The binder, an antibody Fv, covers a stretch of β-strands and the neighbouring loops and helices on its target, a dinitrogenase iron-molybdenum cofactor biosynthesis domain-containing protein from Prolixibacteraceae. This surface mixes charged and hydrophobic side chains.

Target sequence: MRIAVTTSNGEKVDQHFGKATSFNIYDVEDGALKMVDLRQVESYCECEDGEPVEPNHKFKQDRFSKVKETIKDCEKLYTLQIGDVPKEKLEIVGIAVQECKCAIDKIPNCKGECK

Starting design: VH: EVQLVESGGGLVQPGGSLRLSCAASGFDFSNKKMNWVRQAPGKGLEWVGEIRGGPRVSTTHYAESVKGRFTISRDDSKNSLYLQMNSLKTEDTAVYYCARLPFDLIIRGPNPDNKSPWGQGTTVTVSS VL: DIVMTQTPLSLSVTPGQPASISCKSSQSFVAPFGISFLNWVLQKPGQSPQRLIYEASKRDSGVPDRFSGSGSGTDFTLKISRVEAEDVGVYYCMQLIQPPTFGQGTKLEIK

Backbone model:
Amino acid sequence: MRIAVTTSNGEKVDQHFGKATSFNIYDVEDGALKMVDLRQVESYCECEDGEPVEPNHKFKQDRFSKVKETIKDCEKLYTLQIGDVPKEKLEIVGIAVQECKCAIDKIPNCKGECK
Amino acid sequence: EVQLVESGGGLVQPGGSLRLSCAASGFDFSNKKMNWVRQAPGKGLEWVGEIRGGPRVSTTHYAESVKGRFTISRDDSKNSLYLQMNSLKTEDTAVYYCARLPFDLIIRGPNPDNKSPWGQGTTVTVSS
Amino acid sequence: DIVMTQTPLSLSVTPGQPASISCKSSQSFVAPFGISFLNWVLQKPGQSPQRLIYEASKRDSGVPDRFSGSGSGTDFTLKISRVEAEDVGVYYCMQLIQPPTFGQGTKLEIK
């Protein structure tokens, strides 16, 4: 299984989807975890650093398309938080979404309670 | 022994096409990230693009200077990497290398194959 | 794109003397465990490139221990404690974040 993670340091899922400027890419196999790529991306949100992501900000198709292309080989995204519209759009294209504030090294053994 | 061997270079006119091949041996080629890197005469190294295999879809990435003109493909059954070059320009004149540039970092599990071979290169000349 | 800047662009070194090559990136990398995805590559005259150092500081198999890499963040250094005649060539730093980029190269010569 290939997954994408929004993270500041590679230890925890700690970045909001809309503010992330990179994805850590991992292959997960039977308890093994291997980082296989680090991909840069223009952030989905046009928000300034330090400002909260507004709950109902307008969906940006062109920014979403760049993010989708960046992680199209991934089966699942782990992110701290994501808006309902981009989450639904990712799931429609076959990328499952898991919101969590969890340690990345716990993901292979997680049964839906990654804390 | 781990080996990469490029072939298919030659002289071509601007606007023409050329297909490069890279034969791999001595390592598990399947699903590895593979790269093309070029070097214009008297110049430094320039990354051209990469392909990473996956169980359902391979992913490719390209330098902006070649995007839309070059296509990287692979045949894991033949341990082969390919570079299709279309709409060639004089600035594409270079020695083209295939290379393994590993990025894999084990968080948990067995140590990865971390070898980083480069081929001998094949020369592409684009001129009228 | 991350720009890699090498200094100096050329070196002329007496055999047995040390050499040092600097590589600076235009931005820092996001990496787990403080790992920098930075390689040093040597291209000897008439040869293909070959990797010397990976993850900023780890020597590849068969690379003599007179070569050492260091640095983190945006500043990286390759050192050769005692230059030998076989060390002649062009040294490139490269970073592996998409898209991978190379420094301009540093030509090392023996005087």

Binder residues are labelled heavy or light and numbered sequentially along each chain. All structures and outcomes here are computed predictions about the interface, not measurements. Each mutant is compared with the parent, the best design up to that point.

## Heavy position 52

Can the heavy Arg52Phe mutant out-bind the starting design?

Prediction: Yes, it can. In CDR-H2, the arginine touches target Val36 and hydrogen-bonds to its backbone, but sits near the positive charges of target Arg2 and Arg39. Phenylalanine rests against target Arg2, Val36 and Asp37, and heavy Lys33 gains a salt bridge to that aspartate. Less repulsion and these new contacts probably outweigh the lost hydrogen bond. This mutant becomes the parent.

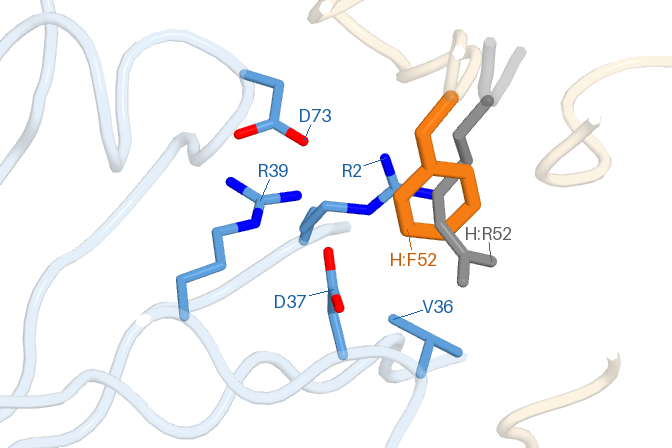
Heavy Arg52Phe beside target Arg2, Val36, Asp37 and Arg39, with the old side chain gray, the new one orange and target residues blue. In every panel, a dashed line is a polar contact in that particular model; only those that persist from model to model count as bonds in the text.

## An acid at heavy 52

Would ordering heavy Phe52Asp give me a better binder than I have now?

Prediction: No, a worse binder. Aspartate forms a salt bridge with target Arg2 but gives up the ring's packing, and heavy Gly53, Pro55 and Arg56 each lose a contact. One charge pair apparently cannot replace a well-seated loop.

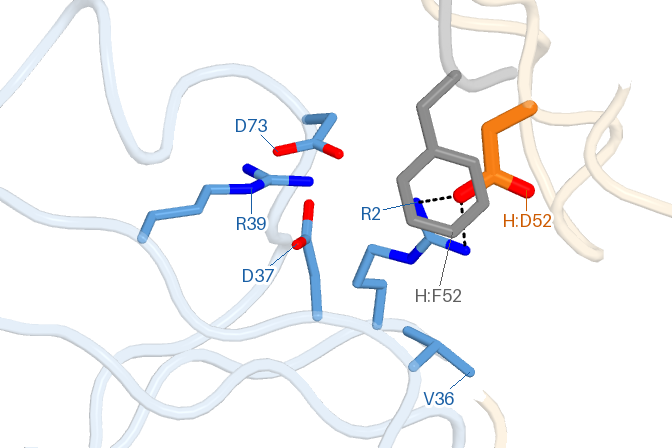
Heavy Phe52Asp beside target Arg2, Val36 and Asp37.

## Heavy position 53

Would heavy Gly53Gln help or hurt the interaction?

Prediction: Neither, really. Both residues hydrogen-bond to target Arg2 through their backbone, so the added side chain seems to contribute little. The parent keeps glycine.

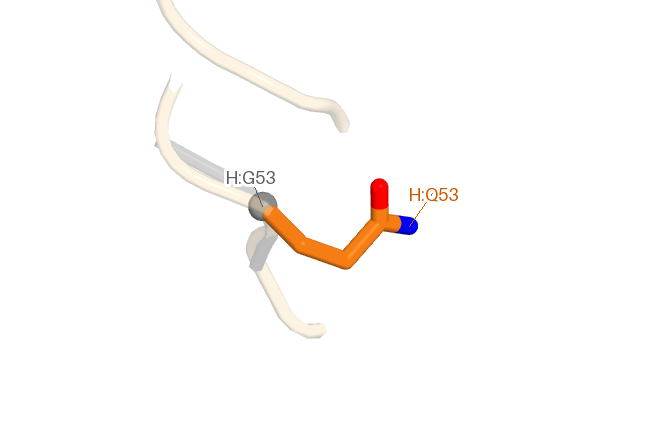
Heavy Gly53Gln, with no target residue near enough to draw.

## Heavy 109 and light 27

Is complex formation favoured or disfavoured by heavy Gly109Pro/light Gln27Lys?

Prediction: Disfavoured. In CDR-H3, proline presses against target Ala32, which glycine only grazes. In CDR-L1, lysine loses glutamine's faint contact with target Gln40. Proline may strain its loop, but either mutation could be responsible, and neither is kept.

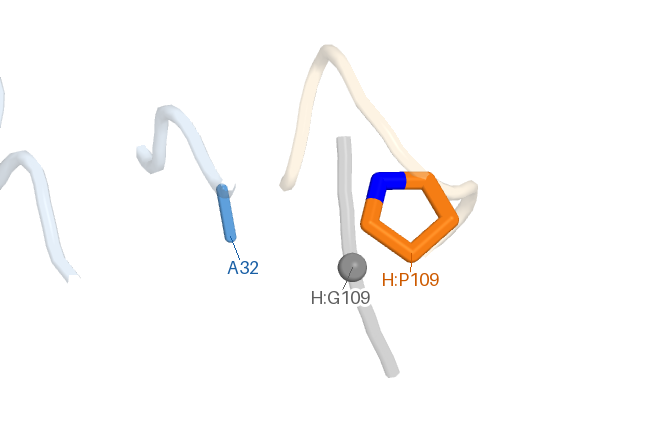
Heavy Gly109Pro beside target Ala32.

## Methionine at heavy 53

If I introduce heavy Gly53Met, does binding go down?

Prediction: No, it holds steady. The backbone bond to target Arg2 again survives, although heavy Arg56 loses a hydrogen bond to the backbone of target Gly94. The parent is unchanged.

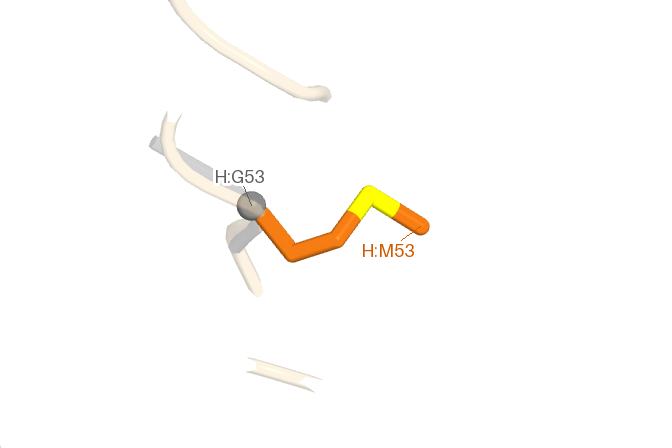
Heavy Gly53Met, with no target residue within drawing range.

## Heavy 53 and light 30

Can heavy Gly53Met/light Val30Ile out-bind the parent?

Prediction: No, it ties. Methionine preserves the backbone bond as before. Light Val30 has no consistent partner, and isoleucine merely brushes target Ser8 and Leu38, probably too lightly to matter. Neither mutation carries forward.

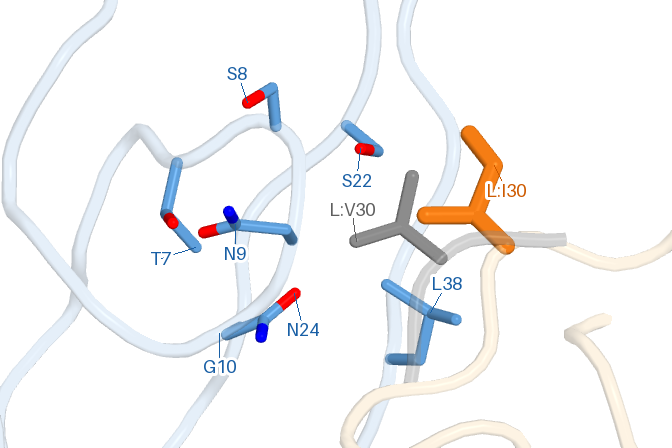
Light Val30Ile near target Ser8, Asn9, Gly10 and Leu38.

## Heavy 103 and 106

Would ordering heavy Phe103Ile/Ile106Val give me a better binder?

Prediction: Yes, a better binder. Both CDR-H3 residues shrink yet keep their partners: target Met35, Val36 and Asp37 for heavy 103, and target Lys34 for heavy 106. Light Phe37 now meets target Met35, while target Gln40 gains packing from light Ile2 and a hydrogen bond from light Gln27. Reduced bulk may let the light chain settle closer, though the credit cannot be assigned to either mutation alone. Both enter the parent.

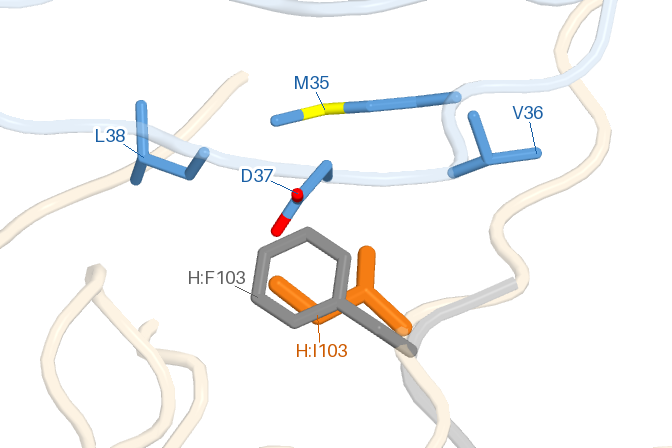
Heavy Phe103Ile beside target Met35, Val36, Asp37 and Leu38.

## Heavy 56 and 59

Would heavy Arg56Met/Thr59Trp help or hurt the interaction?

Prediction: Neither, on balance. The CDR-H2 arginine hydrogen-bonds to the backbones of target Lys72, Cys74 and Val93 and lies against target Glu75 and Gly94. Methionine makes no lasting contact. Tryptophan keeps threonine's packing with target Lys72 and Asp73, reaches target Arg39, and bonds to the backbones of target Glu69 and Thr70. Elsewhere, heavy Pro55 leaves target Arg2, and light Ile2 and Gln27 leave target Gln40. Gains and losses may cancel, and the parent stays.

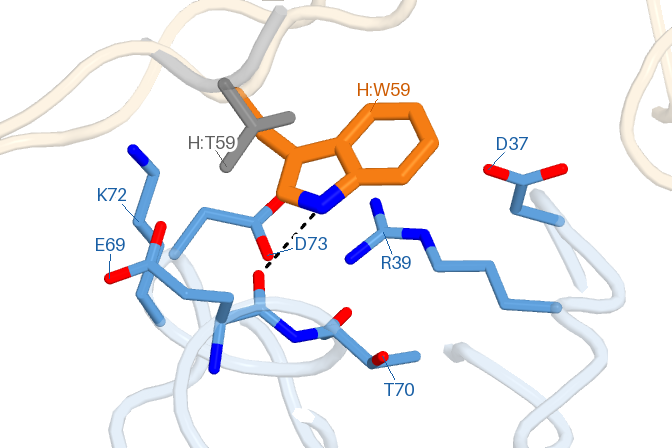
Heavy Thr59Trp among target Arg39, Glu69, Thr70, Lys72 and Asp73.

## Heavy position 110

Is complex formation favoured or disfavoured by heavy Pro110Gly?

Prediction: Favoured. Proline has no stable target contact, and glycine only skims target Ala32. Next door, however, heavy Asn111 gains a backbone hydrogen bond to target Lys34. Glycine's flexibility may let CDR-H3 adopt the shape this bond needs. Although light Ile2 loses touch with target Gln40, this mutant becomes the parent.

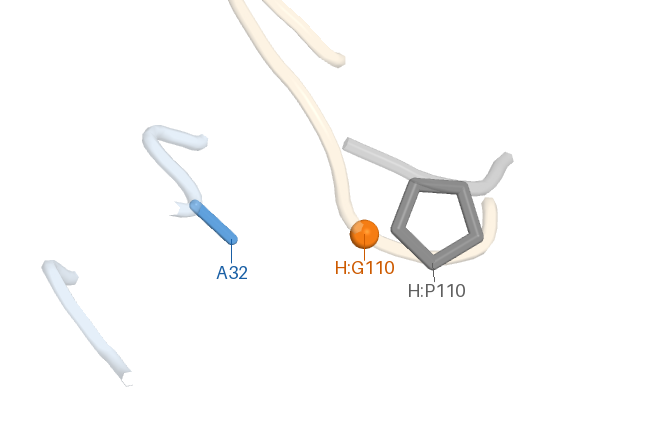
Heavy Pro110Gly beside target Ala32.

## Heavy position 55

If I introduce heavy Pro55Tyr, does binding go down?

Prediction: No, it stays about level. Proline lies against target Arg2 and Glu75, whereas tyrosine lies against target Met1, Arg2 and Asp27. This looks like an even trade, and proline is retained.

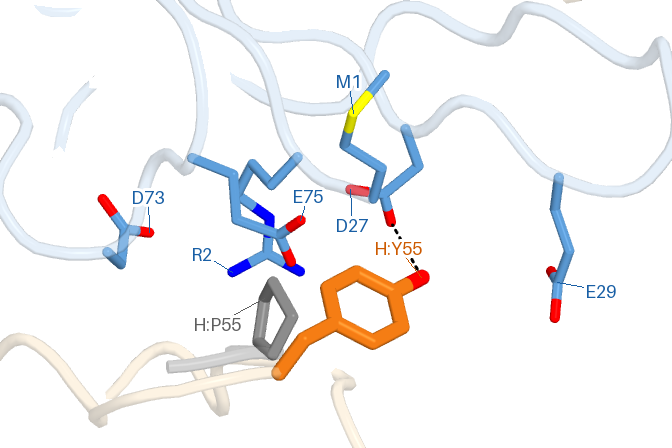
Heavy Pro55Tyr near target Met1, Arg2, Asp27 and Glu75.

## Heavy 52 and 106

Can heavy Phe52Tyr/Val106Asp out-bind the parent?

Prediction: No, it falls far short. Tyrosine leaves phenylalanine's partners for target Arg39 and Asp73, hydrogen-bonding to the former. Aspartate loses valine's packing against target Lys34, forms no salt bridge with it, and scarcely reaches target Leu33. Heavy Pro55 and Thr59 also lose contacts, while heavy Arg56 gains some. Both mutations add polarity where nonpolar packing seems preferred, but their effects cannot be separated.

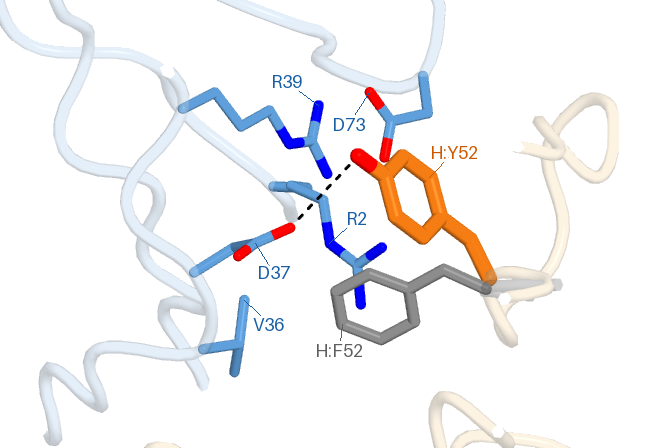
Heavy Phe52Tyr among target Arg2, Val36, Asp37, Arg39 and Asp73.

## Heavy position 105

Would ordering heavy Leu105Phe give me a better binder?

Prediction: No, an equivalent one. Either residue pairs backbone to backbone with target Met35, which probably explains the tolerance. Heavy Arg56 and Arg108 gain hydrogen bonds to the backbones of target Gly94 and Gly31, respectively, and the contacts do not explain why these bring no benefit. Leucine stays.

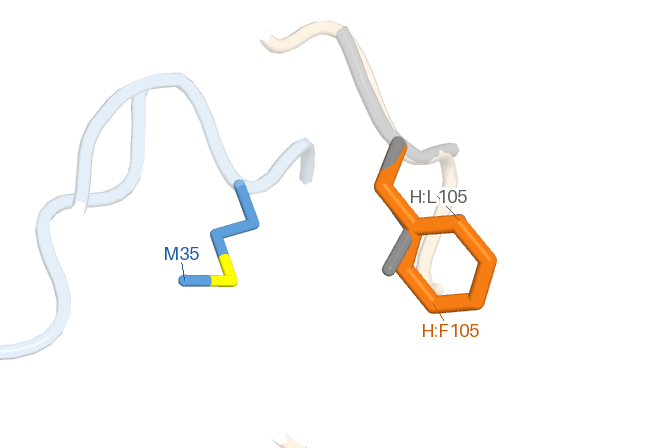
Heavy Leu105Phe beside target Met35.

## Heavy 56 and 109

Would heavy Arg56Tyr/Gly109Leu help or hurt the interaction?

Prediction: Hurt, and badly. Tyrosine exchanges arginine's network for packing against target Arg2 and a bond to its backbone. Leucine loses glycine's slight touch on target Ala32. The binder shifts on the target, and heavy Gly53 and Pro55 lose their contacts. Since the Arg56Met/Thr59Trp mutant also lacks the heavy-chain arginine yet ties, its removal may not be the whole story. Tryptophan may compensate there, or the new side chains may fit poorly here.

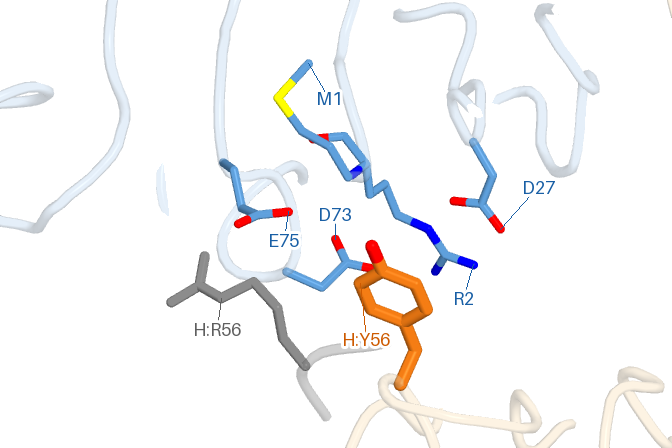
Heavy Arg56Tyr near target Arg2, Asp73 and Glu75, with the old binder overlaid on the new pose.

## Heavy position 103

Is complex formation favoured or disfavoured by heavy Ile103Trp?

Prediction: Disfavoured. Tryptophan keeps isoleucine's partners and adds target Leu38. However, light Phe37 parts from target Met35, and light Ile97 from target Leu38 and Gln40. The large ring probably crowds out the light chain, so the parent keeps isoleucine.

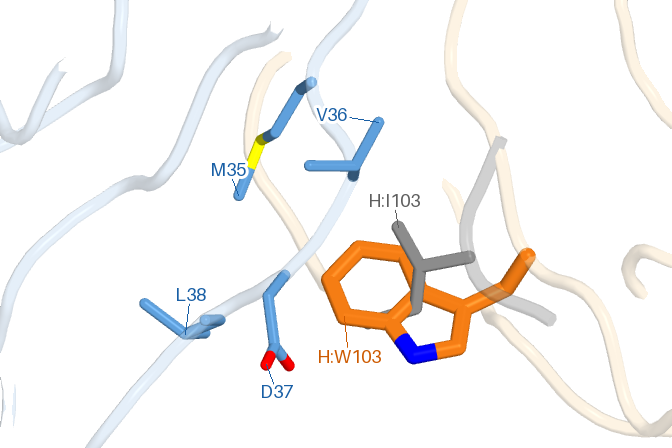
Heavy Ile103Trp beside target Met35, Val36, Asp37 and Leu38.

## What this target wants

The best design carries heavy Arg52Phe/Phe103Ile/Ile106Val/Pro110Gly and is predicted to bind far better than the starting design.

Final design: VH: EVQLVESGGGLVQPGGSLRLSCAASGFDFSNKKMNWVRQAPGKGLEWVGEIFGGPRVSTTHYAESVKGRFTISRDDSKNSLYLQMNSLKTEDTAVYYCARLPIDLVIRGGNPDNKSPWGQGTTVTVSS VL: DIVMTQTPLSLSVTPGQPASISCKSSQSFVAPFGISFLNWVLQKPGQSPQRLIYEASKRDSGVPDRFSGSGSGTDFTLKISRVEAEDVGVYYCMQLIQPPTFGQGTKLEIK

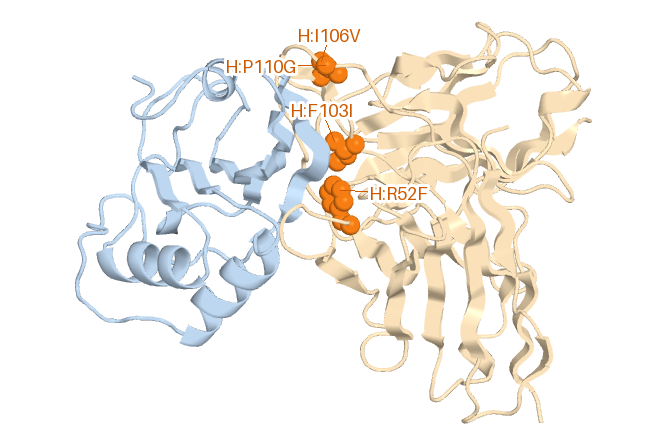
The final complex, with the target pale blue, the binder pale orange and side chains that differ from the start as orange spheres.

The predictions favour a CDR-H3 that runs along the target's strand, with heavy Leu105, Ile107 and Arg108 bonding backbone to backbone with target Met35 and Leu33. Around this pairing, they favour modest hydrophobic side chains at heavy 103 and 106 and a flexible glycine at heavy 110. Heavy Asp104 and Lys33 supply salt bridges to target Lys34 and Asp37, while light Gln27, Phe37 and Ile97 cover target Met35, Leu38 and Gln40.

In CDR-H2, they favour phenylalanine at heavy 52 over either charge tried. Heavy Arg56 anchors to the target's backbone, while heavy 53 and 55, like heavy 105, tolerate the replacements tried without improving.

The predictions argue against charge at heavy 52, tryptophan at heavy 103, and added polarity at heavy 52 and 106 together. Replacing heavy Gly109 also calls for caution: both mutants that do so fare worse, although each carries a second mutation.